Student: The target is a PUA domain-containing protein from Halobacteria: MTEADPESAEIENTAAGETAEENESTEADDLPSLRITADYQFGAGAGSALFPRDEKLEIRRSSSGRPQQVHADGTRLVTYATDGRFTLGLAGGSRLANALDSPAGRVIVGDESEPFVRDGKNVFAKFVDEADGDIRAGDEVLVTHENGDLLAVGRAELDADAILDFTTGMAVKVRDGAGE

The starting binder is: SKEREKKIEKLIDDIQTLLKFIENEWKKYKKSSSKKDRKDIIDDIKDAIDVAQMLMKKLKALL

Predicted starting complex, target first:
Amino acid sequence: MTEADPESAEIENTAAGETAEENESTEADDLPSLRITADYQFGAGAGSALFPRDEKLEIRRSSSGRPQQVHADGTRLVTYATDGRFTLGLAGGSRLANALDSPAGRVIVGDESEPFVRDGKNVFAKFVDEADGDIRAGDEVLVTHENGDLLAVGRAELDADAILDFTTGMAVKVRDGAGE
Amino acid sequence: SKEREKKIEKLIDDIQTLLKFIENEWKKYKKSSSKKDRKDIIDDIKDAIDVAQMLMKKLKALL
């Protein structure tokens, strides 16, 4: 004797639900905690800026199911590292630059540095005009031009005081330059 | 002019700073036993060389 009722409903729901469930329910389950993590790392409003509730986002996962990356329209916004911190794609950096007031999360450079930073070269402390005073070494940061343009994303190698006081240190190890 | 001279002096000082960075990274390279760290140091040195070359071009153009 077969139990057709649950299998029939689950078969139809599984076929349509498997496709929709795989794409949608997985993102929905993790996005609230990822927004909290982003707020903690980048400041209030960062989570909503990076991962809006009204946007379809794709979470790439490890084999154990842990979120590893968040994408929008095929473009990486962030990588979620094993230490529980995000690194930024350029698209994620752009969202933060639009949402967070300058100089929050930023190392700011001028015209002299712009072409090589856009090309993905590192930022040396001597070229920094301004920096968010809360930056600590190891932080993921935005590199922007004085005019507000996002030039790169990367990792701070010095805290803000050291960046503004030192003449020989590397301020930011650039991960991705924005290009032209 | 005084503005042009200030730009020249800043470029010279910036280039000197990059060369000092390269020297310090080379010292770290010689002390390192990690293959990953050594590769990262060389990449940083090459990056600094590229920036210094761009600054040297700008300096030459002002003279």

All the structures and binding effects we discuss are computed, not measured.

The first round is K58H. The binder's Lys58 hydrogen-bonds to the backbone of the target's Glu112. Is the variant predicted to retain less affinity?

Tutor: Yes, it retains less. His58 finds no steady partner, probably because it lacks lysine's reach. The starting binder remains our working design.

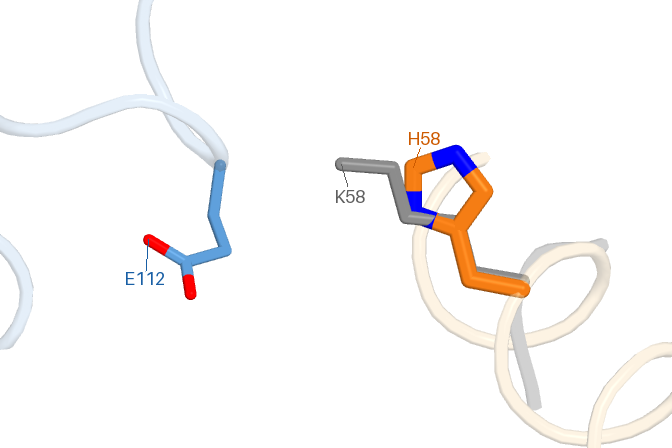
K58H beside target Glu112, with the old side chain gray, the new one orange and target residues blue. These views use one predicted model apiece and draw its polar contacts as dashes; the text goes by what most predictions agree on, which may be fewer bonds.

Student: The binder's Phe21 rests on the target's Phe124 and Met170. Would F21I strengthen the modelled grip?

Tutor: No, it weakens it greatly. Ile21 keeps Phe124 and trades Met170 for Thr168, while several contacts from the binder's second helix slip. This version of the interface may depend on the larger ring.

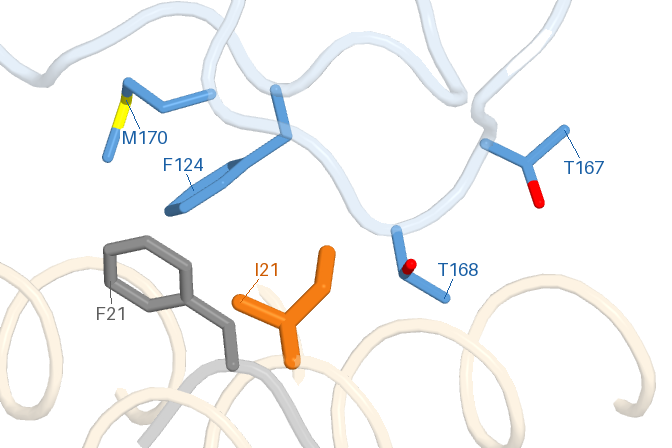
F21I with target Phe124, Thr167, Thr168 and Met170.

Student: Our Val51 touches the target's Phe116 and Lys121. Does V51F strengthen or weaken the predicted complex?

Tutor: It weakens it. The ring reaches target Glu112, Phe116, Phe124 and Phe127, but binder Asp47 loses its backbone hydrogen bond to target Asn122. Fitting the ring may come at that neighbor's expense.

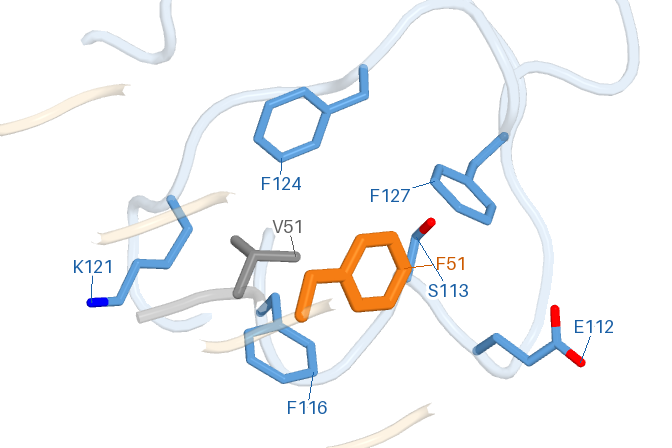
V51F with target Glu112, Phe116, Phe124 and Phe127.

Student: Binder Asp44 lies against target Met170 and forms a salt bridge with Lys173. Is D44T expected to keep, gain or lose binding?

Tutor: It is likely to lose a great deal. No reliable bound arrangement emerges, so I can only infer that the salt bridge helps anchor this design.

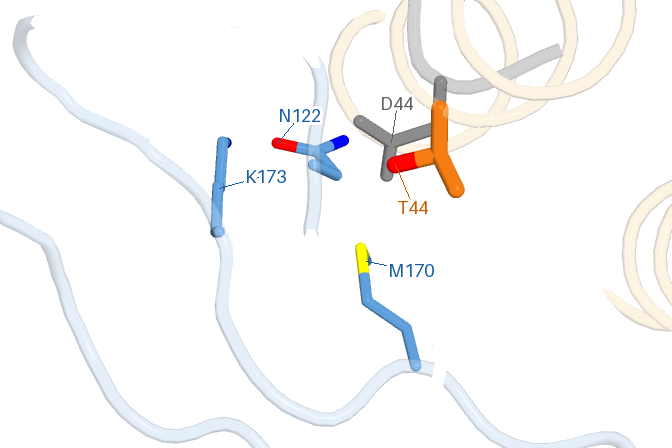
D44T with target Asn122, Met170 and Lys173.

Student: Binder Asp47 touches target Lys121 and hydrogen-bonds to Asn122. Is the interaction likely to be reinforced by D47L?

Tutor: Yes, likely reinforced. Leu47 still touches both and adds the target's Phe116 and Phe124. Covering those rings with a nonpolar side chain seems worth more than the hydrogen bonds. Binder Asp40 also takes over the Lys173 salt bridge from Asp44. D47L enters the working design.

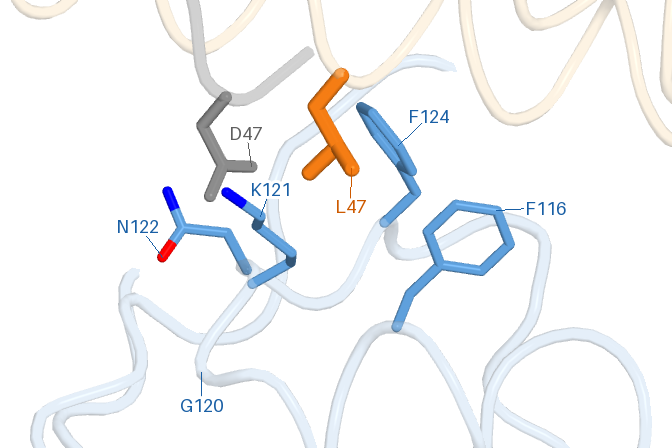
D47L with target Phe116, Lys121, Asn122 and Phe124.

Student: Our Asp44 now hydrogen-bonds to target Asn122 and still touches Met170. What is the net predicted effect of D44Y?

Tutor: A large loss in binding, with no dependable placement of the binder. Tyrosine may be too bulky here, though there are no contacts to confirm that.

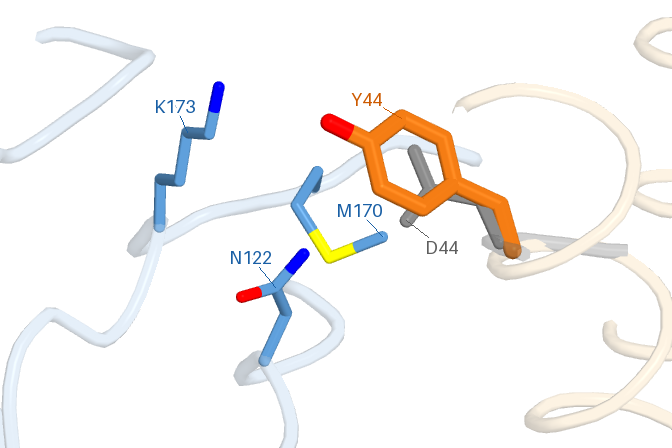
D44Y with target Asn122, Met170 and Lys173.

Student: With Leu47 present, our Phe21 touches target Phe124, Gly169 and Met170. Is the F21I variant predicted to retain less affinity than the working design?

Tutor: No, it holds more, and we keep it. Ile21 meets Phe124 and Thr168, just as before, so its own contacts don't explain the reversal. Perhaps Leu47 now secures the second helix well enough that the ring is unnecessary.

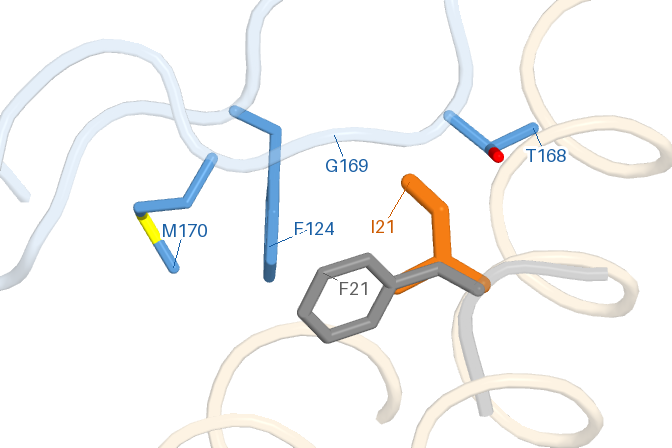
F21I with target Phe124, Thr168, Gly169 and Met170.

Student: Binder Thr17 touches target Lys126, and Val51 now touches Phe116 and Phe127. Would T17Y together with V51F strengthen the modelled grip?

Tutor: No, binding stays roughly where it was. Tyr17 adds target Phe127, and Phe51 adds Glu112 and Ser113, but binder Lys20, Asp44 and Leu55 lose contacts. Gains and losses may cancel, and neither replacement is carried forward.

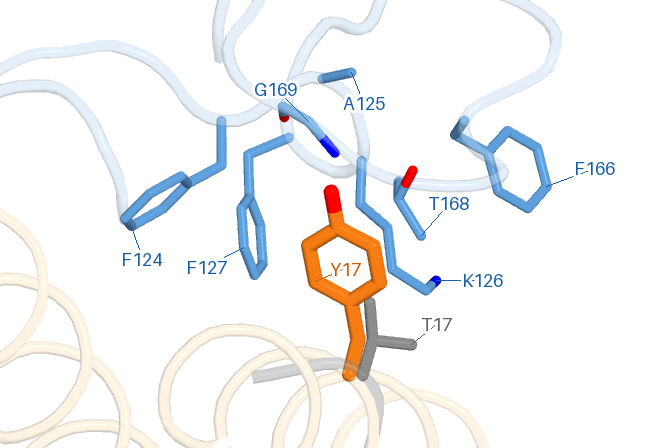
T17Y with target Phe124, Lys126, Phe127 and Thr168.

Student: Our Leu18 sits against the target's Phe124 and Phe127. Does L18F strengthen or weaken the predicted complex?

Tutor: It weakens it sharply. Phe18 keeps both and reaches Lys126, but binder Asp14 and Leu55 come away from Phe127. The ring probably crowds a space that leucine already fills.

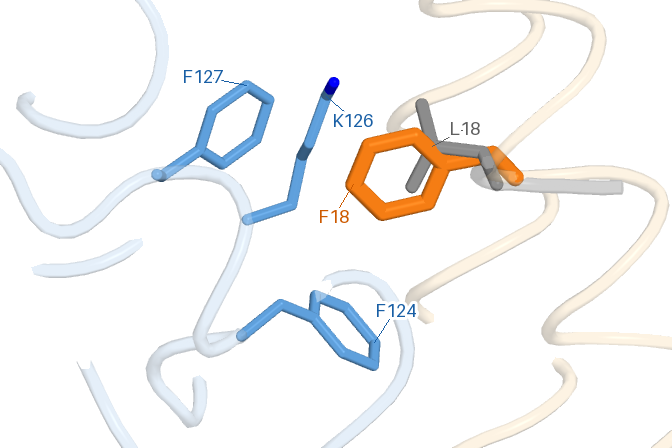
L18F with target Phe124, Lys126 and Phe127.

Student: Binder Leu47 spans target Phe116, Lys121, Asn122 and Phe124. Should we expect L47A to keep, gain or lose binding?

Tutor: It is likely to lose heavily. The binder settles differently, with Ala47 near target Pro32. A methyl group apparently covers too little of the aromatic patch to hold it in place.

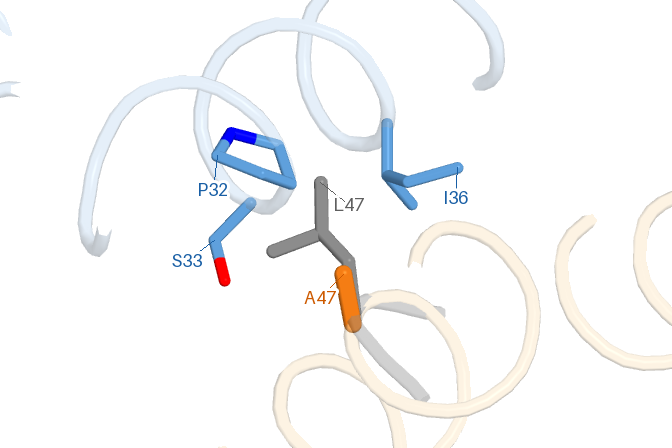
L47A, with the old binder laid onto the new pose, near target Pro32, Ser33 and Ile36.

Student: Our Asp44 still meets target Asn122 and Met170, and Val51 meets Phe116 and Phe127. Is the interaction likely to be reinforced by D44T plus V51F?

Tutor: Yes, likely reinforced, and both join the working design. Thr44 rests on target Phe124, while Phe51 spreads across Glu112, Ser113, Phe116 and Phe127. Each hurt the starting binder on its own, but Asp44 has since given up its salt bridge and Asp47 is gone, which may remove the earlier costs. Neither is tested alone in this setting, so the credit belongs to the pair.

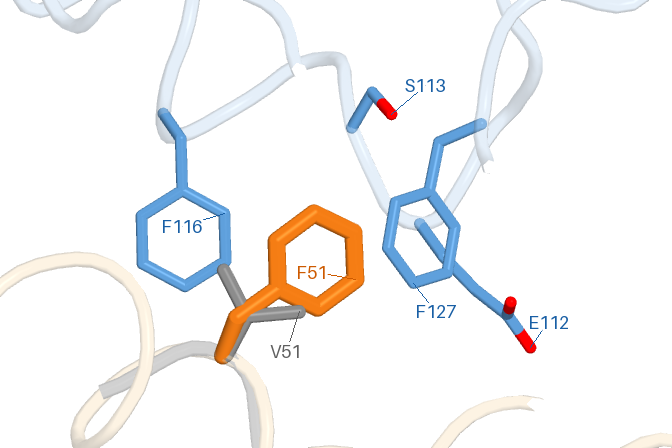
V51F with target Glu112, Ser113, Phe116 and Phe127.

Student: Binder Thr17 lies against target Lys126. What net effect on binding is predicted for T17Q?

Tutor: A large loss. Gln17 still touches Lys126, while binder Leu55 leaves target Phe127 and Phe51 picks up Phe124. These modest shifts don't explain so big a drop.

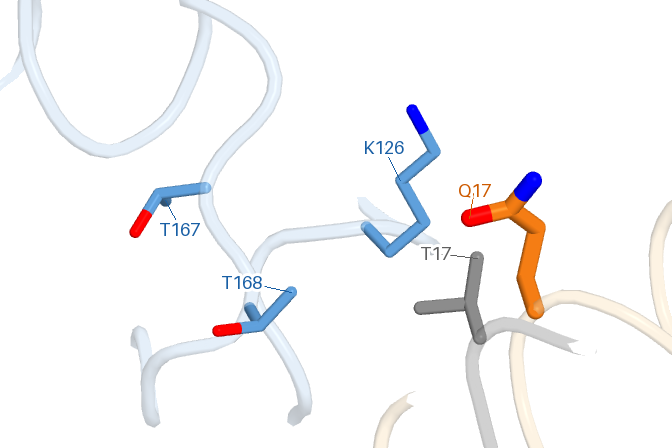
T17Q with target Lys126, Thr167 and Thr168.

Student: Our Leu55 contacts the target's Glu112 and Phe127. Is the L55G variant predicted to retain less affinity?

Tutor: Yes, it retains less. Gly55 has no lasting target contact, and binder Lys10 replaces Lys58 in the salt bridge to Glu112. Glycine likely leaves Phe127 less covered and may also loosen the helix.

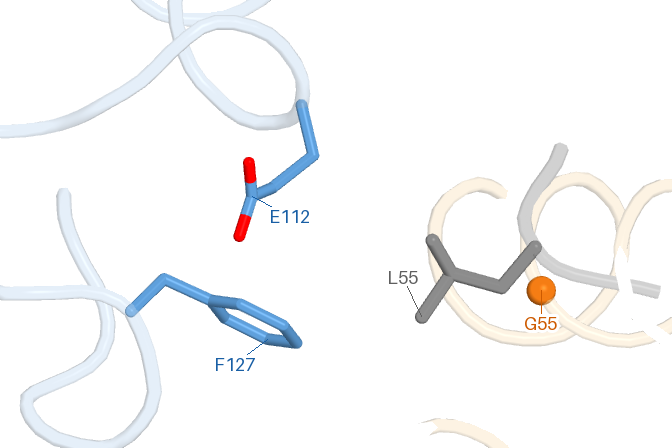
L55G with target Glu112 and Phe127.

Student: Binder Thr17 touches target Lys126, and Phe51 covers Glu112, Ser113, Phe116 and Phe127. Would T17S with F51Y strengthen the modelled grip?

Tutor: No, it weakens it. Ser17 keeps Lys126. Tyr51 hydrogen-bonds to Ser113 and gains Phe124 but leaves Glu112, whose salt bridge again passes from our Lys58 to Lys10. Burying a hydroxyl could be costly, as could losing threonine's methyl group, and this round can't separate the two.

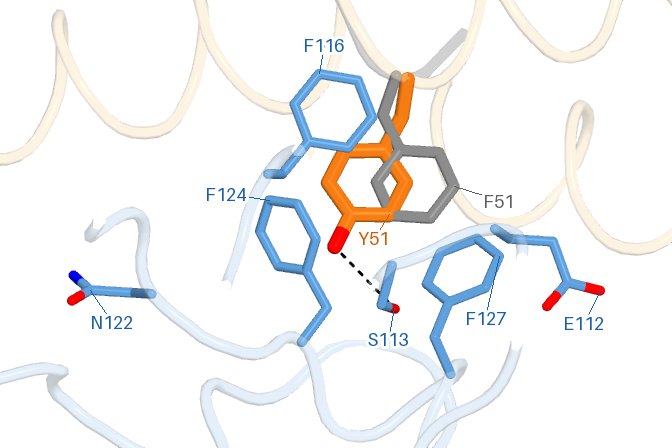
F51Y with target Glu112, Ser113, Phe116, Phe124 and Phe127.

Student: Our Lys20 leans on the target's Thr168. Does K20W strengthen or weaken the predicted complex?

Tutor: It weakens it. Trp20 touches only that same threonine, so the contacts offer little explanation. The large ring may simply have nowhere to bury itself.

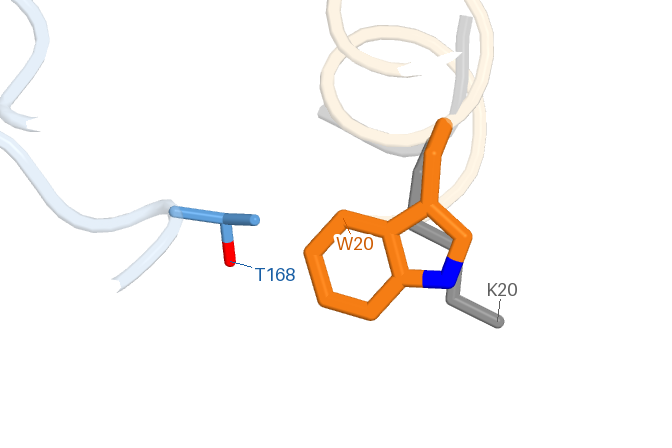
K20W beside target Thr168.

Student: Binder Asp13 forms a salt bridge with target Lys126, and Ala48 sits against Phe124. Is D13E with A48F expected to keep, gain or lose binding?

Tutor: It is likely to lose a lot. The binder adopts another placement, with Glu13 lacking a stable partner and Phe48 against target Ser33. I suspect there is no room for a ring at 48, but either replacement could be responsible.

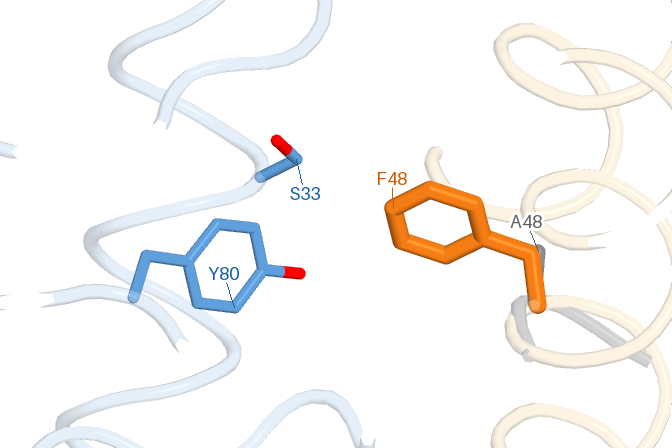
A48F, with the old binder laid onto the new pose, near target Ser33 and Tyr80.

Student: Which design comes out best overall?

Tutor: The one carrying F21I, D44T, D47L and V51F. It is predicted to bind far better than the starting binder, with a confidently modelled interface: SKEREKKIEKLIDDIQTLLKIIENEWKKYKKSSSKKDRKDIIDTIKLAIDFAQMLMKKLKALL

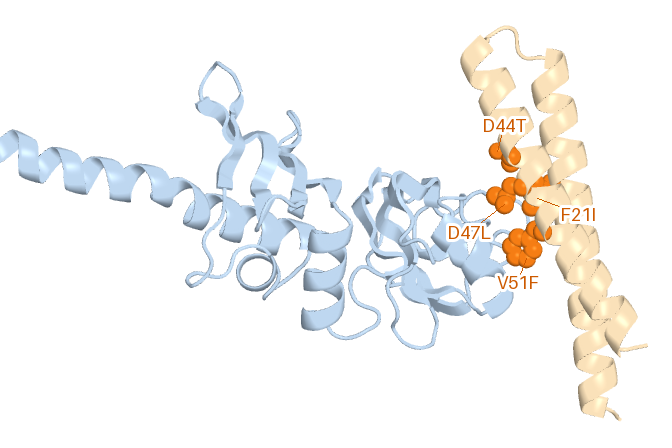
The whole final complex, with the target pale blue, the binder pale orange and side chains that differ from the start as orange spheres.

Student: What does this target want from a binder?

Tutor: The predictions favor well-fitted nonpolar cover for the target's Phe116, Phe124 and Phe127. Binder Leu47 bridges Phe116 and Phe124, Leu18 bridges Phe124 and Phe127, and Leu55 helps cover Phe127, with small Ala48 close against Phe124. With Leu47 in place, isoleucine is favored at 21, and then Thr44 and Phe51 as a pair. All of these last replacements score as losses in the starting binder, so their neighbors matter.

Around that core, the favored design keeps charged partners: binder Asp13 and Asp14 for target Lys126, and binder Lys58 for target Glu112. It also retains Thr17 and Lys20 along the edge.

The predictions argue against shrinking 47 or 55, putting histidine at 58 or glutamine at 17, and adding aromatic bulk at 18, 20, 44 and possibly 48. A replacement that touches more of the target is not necessarily favored, especially if it pulls its neighbors away.